# Substitutions in a minibinder against a Pseudorhodoplanes phasin family protein

The target was a phasin family protein from Pseudorhodoplanes sp., or possibly one domain of it.

Target sequence: MSPNDSPPKWPLPSFNPTDFAMLGKENAEKLMDMQKELSKLVEQANTDWLARLEMERNLAAELGEKLSSAKTLPDAAKAYQEWMARRMEAMTKDSQKFLADSQKFVSSMTRFLSAGGRSPGT

Starting minibinder: SARQRAAAVRQLARALRRYKSRDPRRRERVVRFLERSAEGIERGEPGEPAFFRALEAVMYFLRNP

A model of the two together, with the target as the first chain:
Amino acid sequence: MSPNDSPPKWPLPSFNPTDFAMLGKENAEKLMDMQKELSKLVEQANTDWLARLEMERNLAAELGEKLSSAKTLPDAAKAYQEWMARRMEAMTKDSQKFLADSQKFVSSMTRFLSAGGRSPGT
Amino acid sequence: SARQRAAAVRQLARALRRYKSRDPRRRERVVRFLERSAEGIERGEPGEPAFFRALEAVMYFLRNP
């Protein structure tokens, strides 16, 4: 199986309208909205995952080139350390938009949970 | 950041602990899963997989609370 034919890193959440039948109409609509937002986050994460795979492949190719031209063990070690540093930088270079969207979603979910524990509509 | 994601997961755990459930043991299992997920995120485990698993666990619980 090629990496490009792999299933998404995270399965897309599936929600059936009948799953909400016991919650009442208002809560069912809120959960459906939350499910749509979670699906958007997952789709973004899958898109970012594919971009990350391409970046990892490119960084590995650059490492391979530097190793093939390295004349000493210290030169090879330096190439490896630079490769690791660039991978760590990419990992810490989070999508700030994705983080903000994720926090917004968590806030919505928290409000739903808090209201559901106290609201008459549940 | 890892700290922000972990704090968000802990916030969900606190809210879920107060949510009415017909199966409090199932709710408790999800709460503990969220707390473990937050600890893993803070330790530097790959944060996005653990974060999404936590969010999906809450959504899955809410299908049949």

All structures and effects on binding described here came from computational prediction, not from experiment.

## E56Q

Substituting E to Q at position 56, in binder helix 3, was predicted to be harmless but brought no gain. Both side chains only grazed target P11, P13 and L38, with glutamine also brushing W10, so the charge seemed to matter little. The starting design was retained.

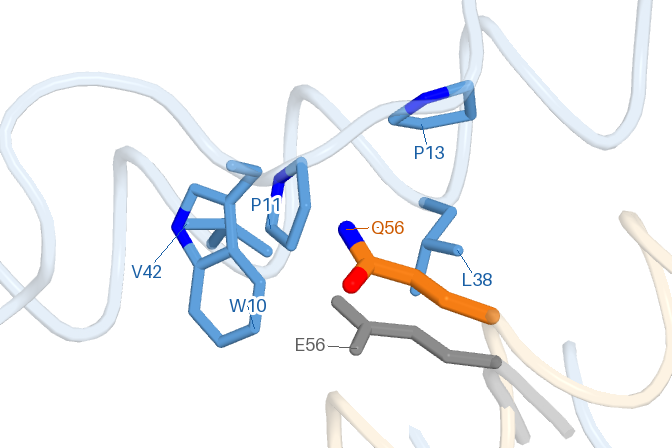
E to Q at position 56, with the old side chain gray, the new one orange, and target W10, P11, P13, L38 and V42 blue. Throughout, dashed lines are the polar contacts of just the one model drawn; the discussion ignores those that don't recur across predictions.

## E48P

Predicted affinity held about level with E to P at position 48, in helix 3, which was not adopted. Proline gave up the glutamate's contact with target F98. Binder P49 also lost target W10, while binder E56 gained target W10 and L12, perhaps offsetting the losses.

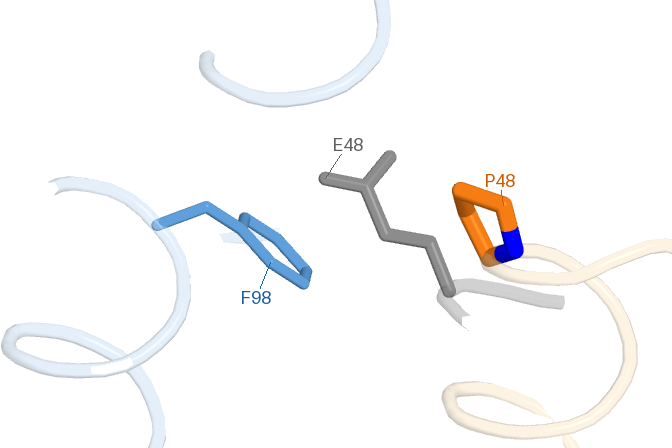
E to P at position 48, beside target F98.

## Q4E and R22M

Q to E at position 4 and R to M at position 22 were predicted to be tolerated, without displacing the starting design. In helix 1, binder E4 settled against target L99, which glutamine had only skimmed. Binder M22, in a loop, found no lasting partner on the target.

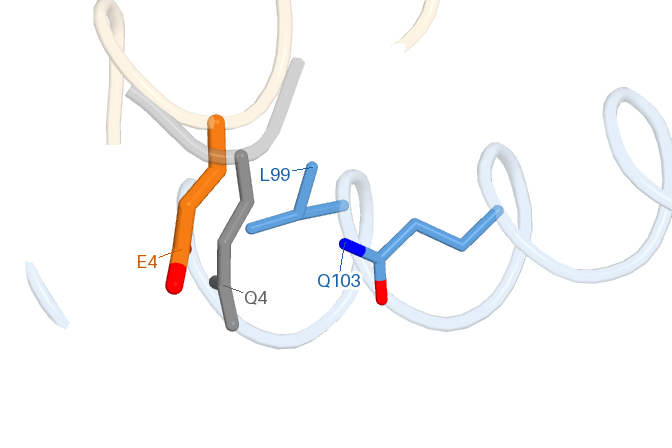
Q to E at position 4, near target L99 and Q103.

## Q11Y and A15Y

The candidate with Q to Y at position 11 and A to Y at position 15 ranked far worse. In helix 1, binder Q11 had hydrogen-bonded to target T110, and binder A15 had rested against target L113. The tyrosines may have been too bulky for this face, but no reliable complex emerged to show which was responsible.

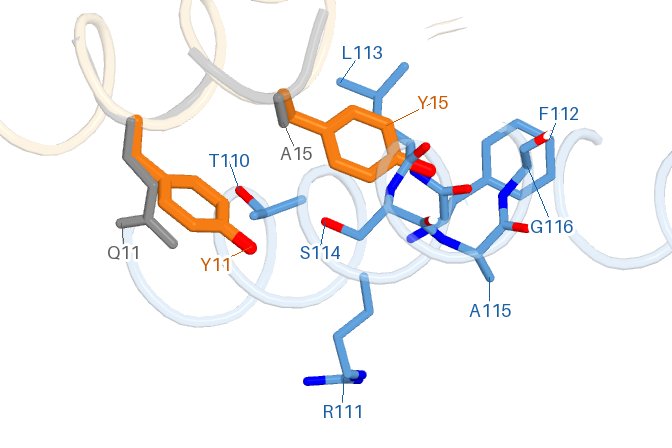
Q to Y at position 11 and A to Y at position 15, overlaid on the earlier pose near target T110 and L113.

## A15I and M59K

A to I at position 15 with M to K at position 59 was predicted to be severely damaging. The binder could no longer be placed with confidence. Its M59, in helix 3, had lain among target F15, L31, M34, Q35 and M109, mostly nonpolar surroundings that would probably disfavor a buried charge. Isoleucine may also have crowded target L113.

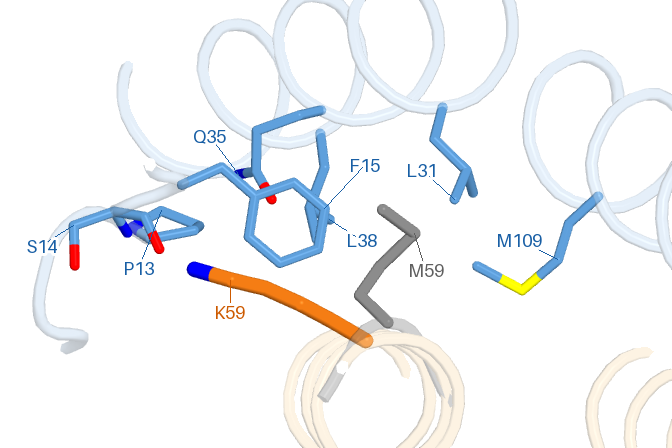
M to K at position 59, overlaid on the earlier pose among target F15, L31, Q35 and M109.

## P49L and R63L

Predicted affinity rose with P to L at position 49 and R to L at position 63, both in helix 3. Arginine had contacted target F15, whereas binder L63 also reached target D19 and F20, suggesting that a nonpolar side chain suited the aromatic rings there. Binder L49 kept target W10 but not K9. Elsewhere, binder R5 gained target F98, while binder L16 and P65 loosened from target L113 and L23. Neither substitution was tested alone, and both were carried forward.

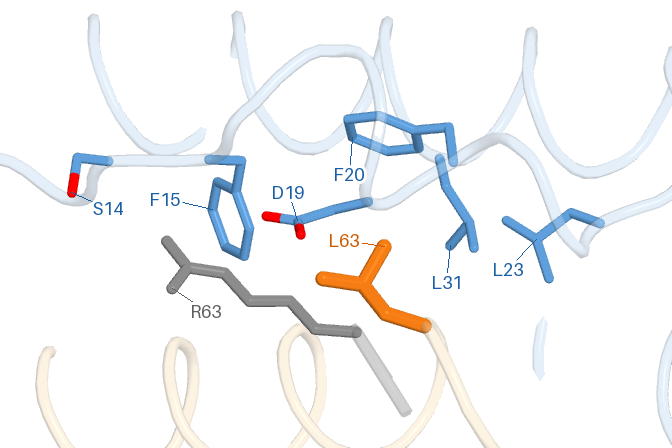
R to L at position 63, with target F15, D19 and F20.

## Q4L and A8V

Q to L at position 4 and A to V at position 8 were together predicted to impair binding. These helix 1 positions still met target L99 and V106, respectively, but binder Q11 lost its hydrogen bond and packing with target T110, and binder L12 lost target V106. The helix may have shifted to accommodate the new side chains.

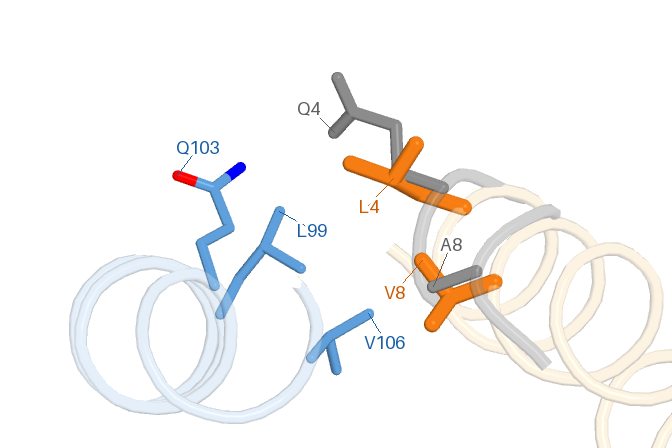
Q to L at position 4 and A to V at position 8, facing target L99, Q103 and V106.

## Y19F and R25E

Combining Y to F at position 19 with R to E at position 25 gave a candidate that ranked worse than the best design so far. Binder Y19, in a loop, had lain against target L113, G116 and G117, and phenylalanine lost G117. Position 25, in helix 2, had no stable target contact in either form, although reversing its charge could have acted indirectly.

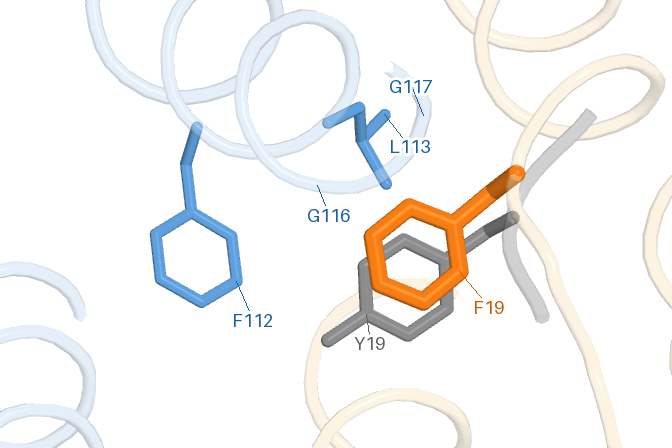
Y to F at position 19, alongside target F112, L113, G116 and G117.

## L49F and L62D

Predicted affinity fell sharply with L to F at position 49 and L to D at position 62, and the binding pose became uncertain. Binder L62, in helix 3, had nestled against target L31, F112 and L113, where a carboxylate would probably shed water without finding a polar partner. Any effect of phenylalanine near target W10 could not be separated out.

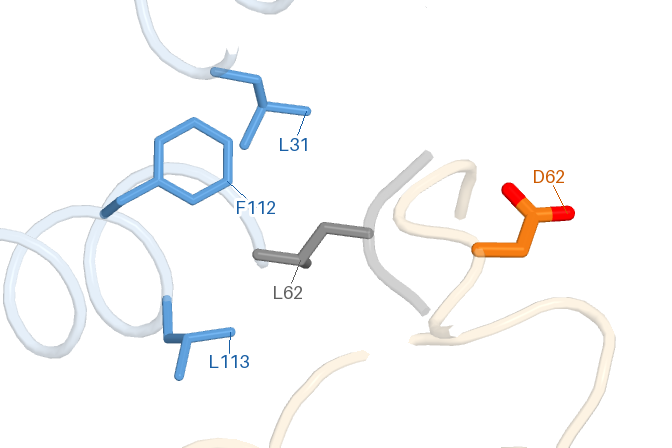
L to D at position 62, overlaid on the earlier pose beside target L31, F112 and L113.

## Q11D and E48S

Q to D at position 11 plus E to S at position 48 was predicted to be very harmful. The shorter aspartate scarcely reached target T110 and lost the hydrogen bond, while serine kept target F98 but lost W10. Either loss could have contributed, despite renewed contact between binder L16 and target L113.

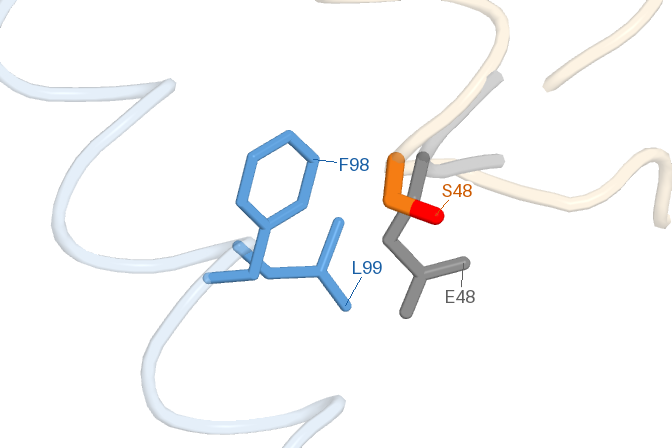
E to S at position 48 near target F98 and L99, with the old binder overlaid on the new pose.

## S1T

With S to T at position 1, the candidate ranked worse. Both residues, at the binder's N-terminus, made only glancing contact with target L99, so the contacts did not explain the decline.

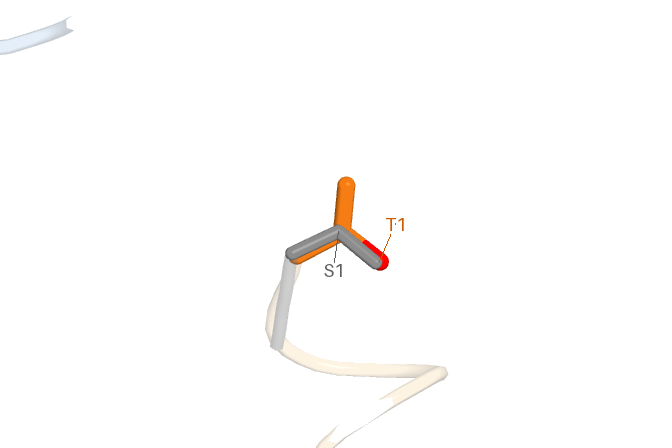
S to T at position 1, with no target residue near enough to draw.

## L55A

L to A at position 55 was predicted to improve binding. Alanine, in helix 3, still touched target L38 and F105. Binder F51 gained target F105, and binder Q11 moved its packing from target T110 to V106, though binder R5 and V58 lost target F98 and L113, respectively. The smaller side chain plausibly let the helices sit closer. This candidate became the best design so far.

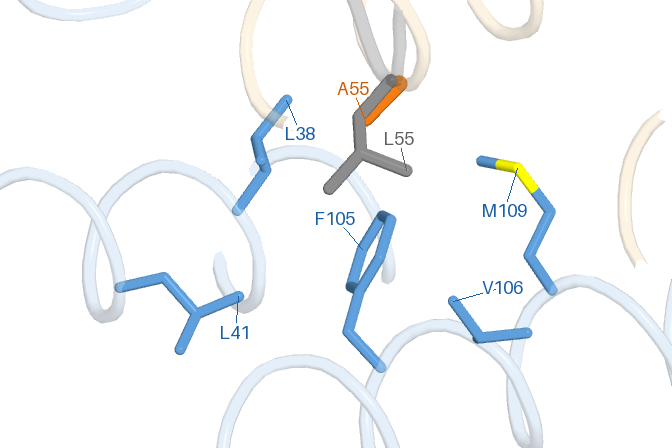
L to A at position 55, among target L38, L41, F105 and M109.

## Y19F and A55V

Predicted affinity fell with Y to F at position 19 and A to V at position 55. Both positions kept their target neighbors, but binder F51 lost target F105. That was consistent with valine acting as a spacer, although the missing tyrosine hydroxyl could also have mattered.

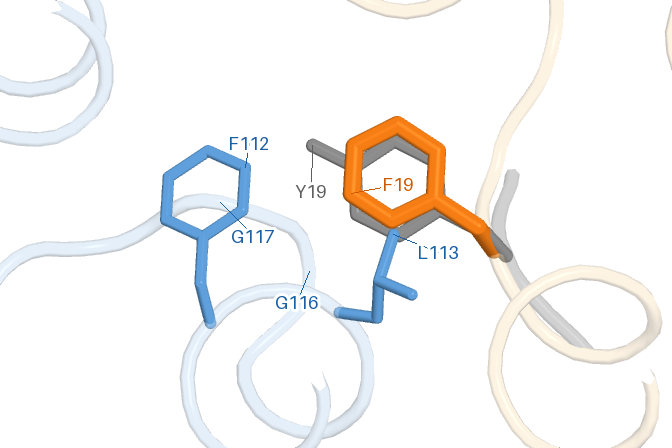
Y to F at position 19, next to target F112, L113, G116 and G117.

## L16F

On its own, L to F at position 16 was predicted to impair binding greatly. The leucine, in helix 1, had only brushed target L113, yet phenylalanine left no dependable pose. The ring may have crowded the interface or disturbed the binder's own fold.

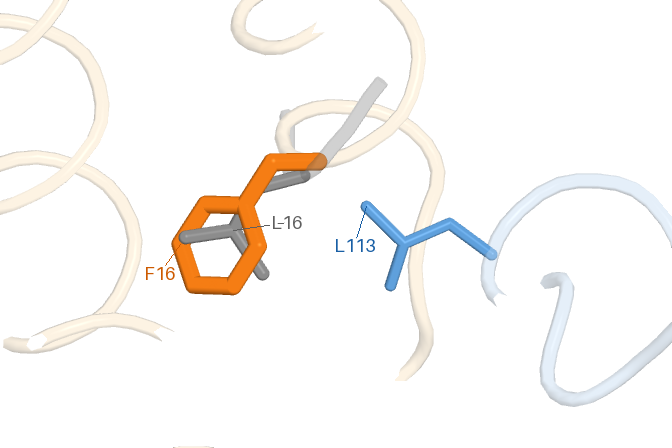
L to F at position 16, near target L113.

## R5G and Y19F

The pairing of R to G at position 5 and Y to F at position 19 was predicted to be harmful. Phenylalanine lost target G116, and the hydrogen bond from binder Q11 to target T110 disappeared. Position 5 had little target contact before or after, but glycine could have destabilized helix 1.

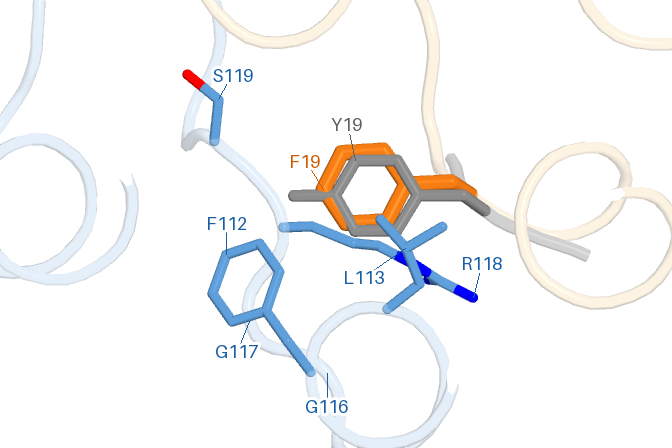
Y to F at position 19, with target F112, L113 and G116 through S119.

## Y19H and A55I

A candidate carrying Y to H at position 19 and A to I at position 55 ranked far worse. Histidine lost target G116. Isoleucine added target M109, but binder F51 lost target F105, as it had with valine, and binder Y60 lost a hydrogen bond to the backbone of target S14. Bulk at position 55 and the smaller, more polar ring were both plausible causes.

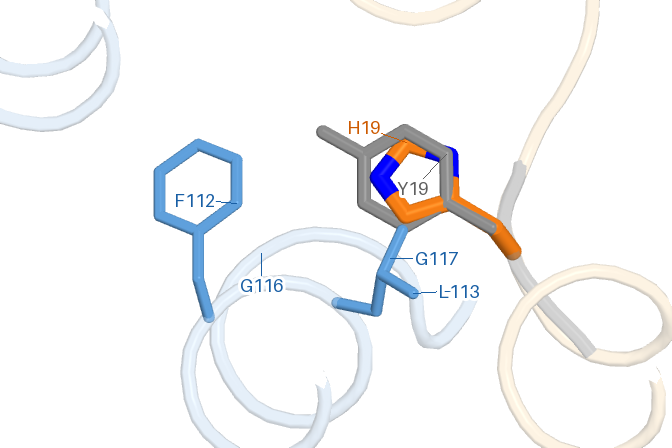
Y to H at position 19, beside target F112, L113, G116 and G117.

## A8L and E48P

A to L at position 8 with E to P at position 48 was predicted to be advantageous. Alanine had hardly reached target V106, whereas leucine lay across S102, Q103 and V106. Proline kept target W10 and F98, and binder R5 regained target F98. The same proline had been neutral earlier, which pointed toward leucine, but that test used a different background. Both substitutions were kept.

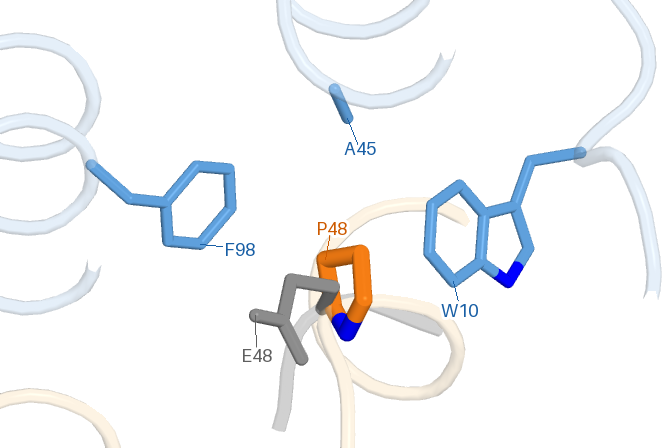
E to P at position 48, with target W10, A45 and F98.

## F52D

Predicted affinity fell steeply with F to D at position 52, in helix 3. The ring had bridged target W10, L41, V42, A45 and F98, of which aspartate retained only V42. A short, charged side chain probably left this hydrophobic pocket largely unfilled.

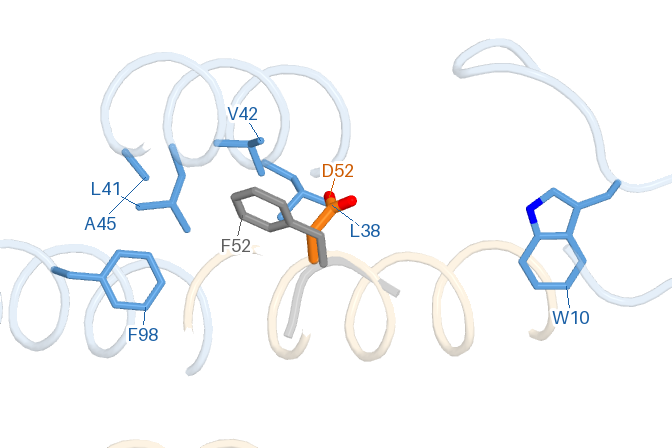
F to D at position 52, surrounded by target W10, L38, L41, V42, A45 and F98.

## The resulting design

The best design overall ranked far better than the start and had a confidently predicted interface. It carried A to L at position 8, E to P at position 48, P to L at position 49, L to A at position 55 and R to L at position 63.

Final sequence: SARQRAALVRQLARALRRYKSRDPRRRERVVRFLERSAEGIERGEPGPLAFFRAAEAVMYFLLNP

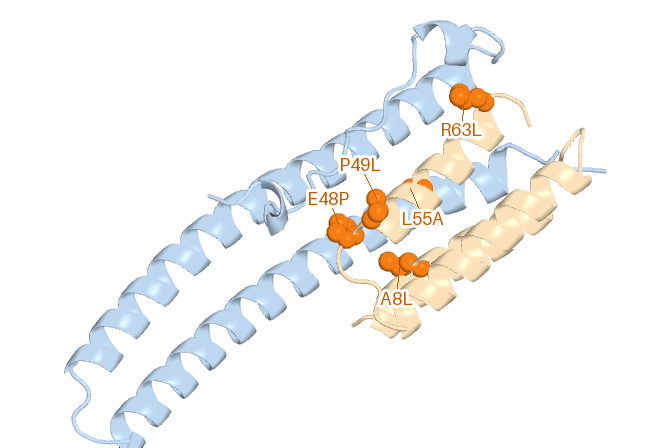
The whole final complex, with the target pale blue, the binder pale orange and the side chains changed from the start as orange spheres.

## What the predictions favored

The predictions favored a mostly hydrophobic face built from binder helices 1 and 3. Helix 3 supplied aromatic F51 and F52 around target L41 and F98, flexible M59 against target F15, M34 and M109, and L62 against target L31, F112 and L113. Binder L49 and L63, favored as a pair, met the target's aromatic W10, F15 and F20. Position 55 fared best with alanine, the only residue tried there that accompanied contact between binder F51 and target F105.

On helix 1, the preferred combination was leucine at position 8 against target V106, glutamine at 11 to hydrogen-bond with target T110, and alanine at 15 against target L113. Tyrosine remained the safest choice at loop position 19: every candidate replacing it ranked worse, though each also carried another substitution.

The clearest things to avoid were aspartate at binder position 52 and phenylalanine at 16, each predicted to be very damaging alone. Paired substitutions also argued, less directly, against charges at 59 or 62, larger side chains at 15 or 55, and changes that broke the hydrogen bond to target T110.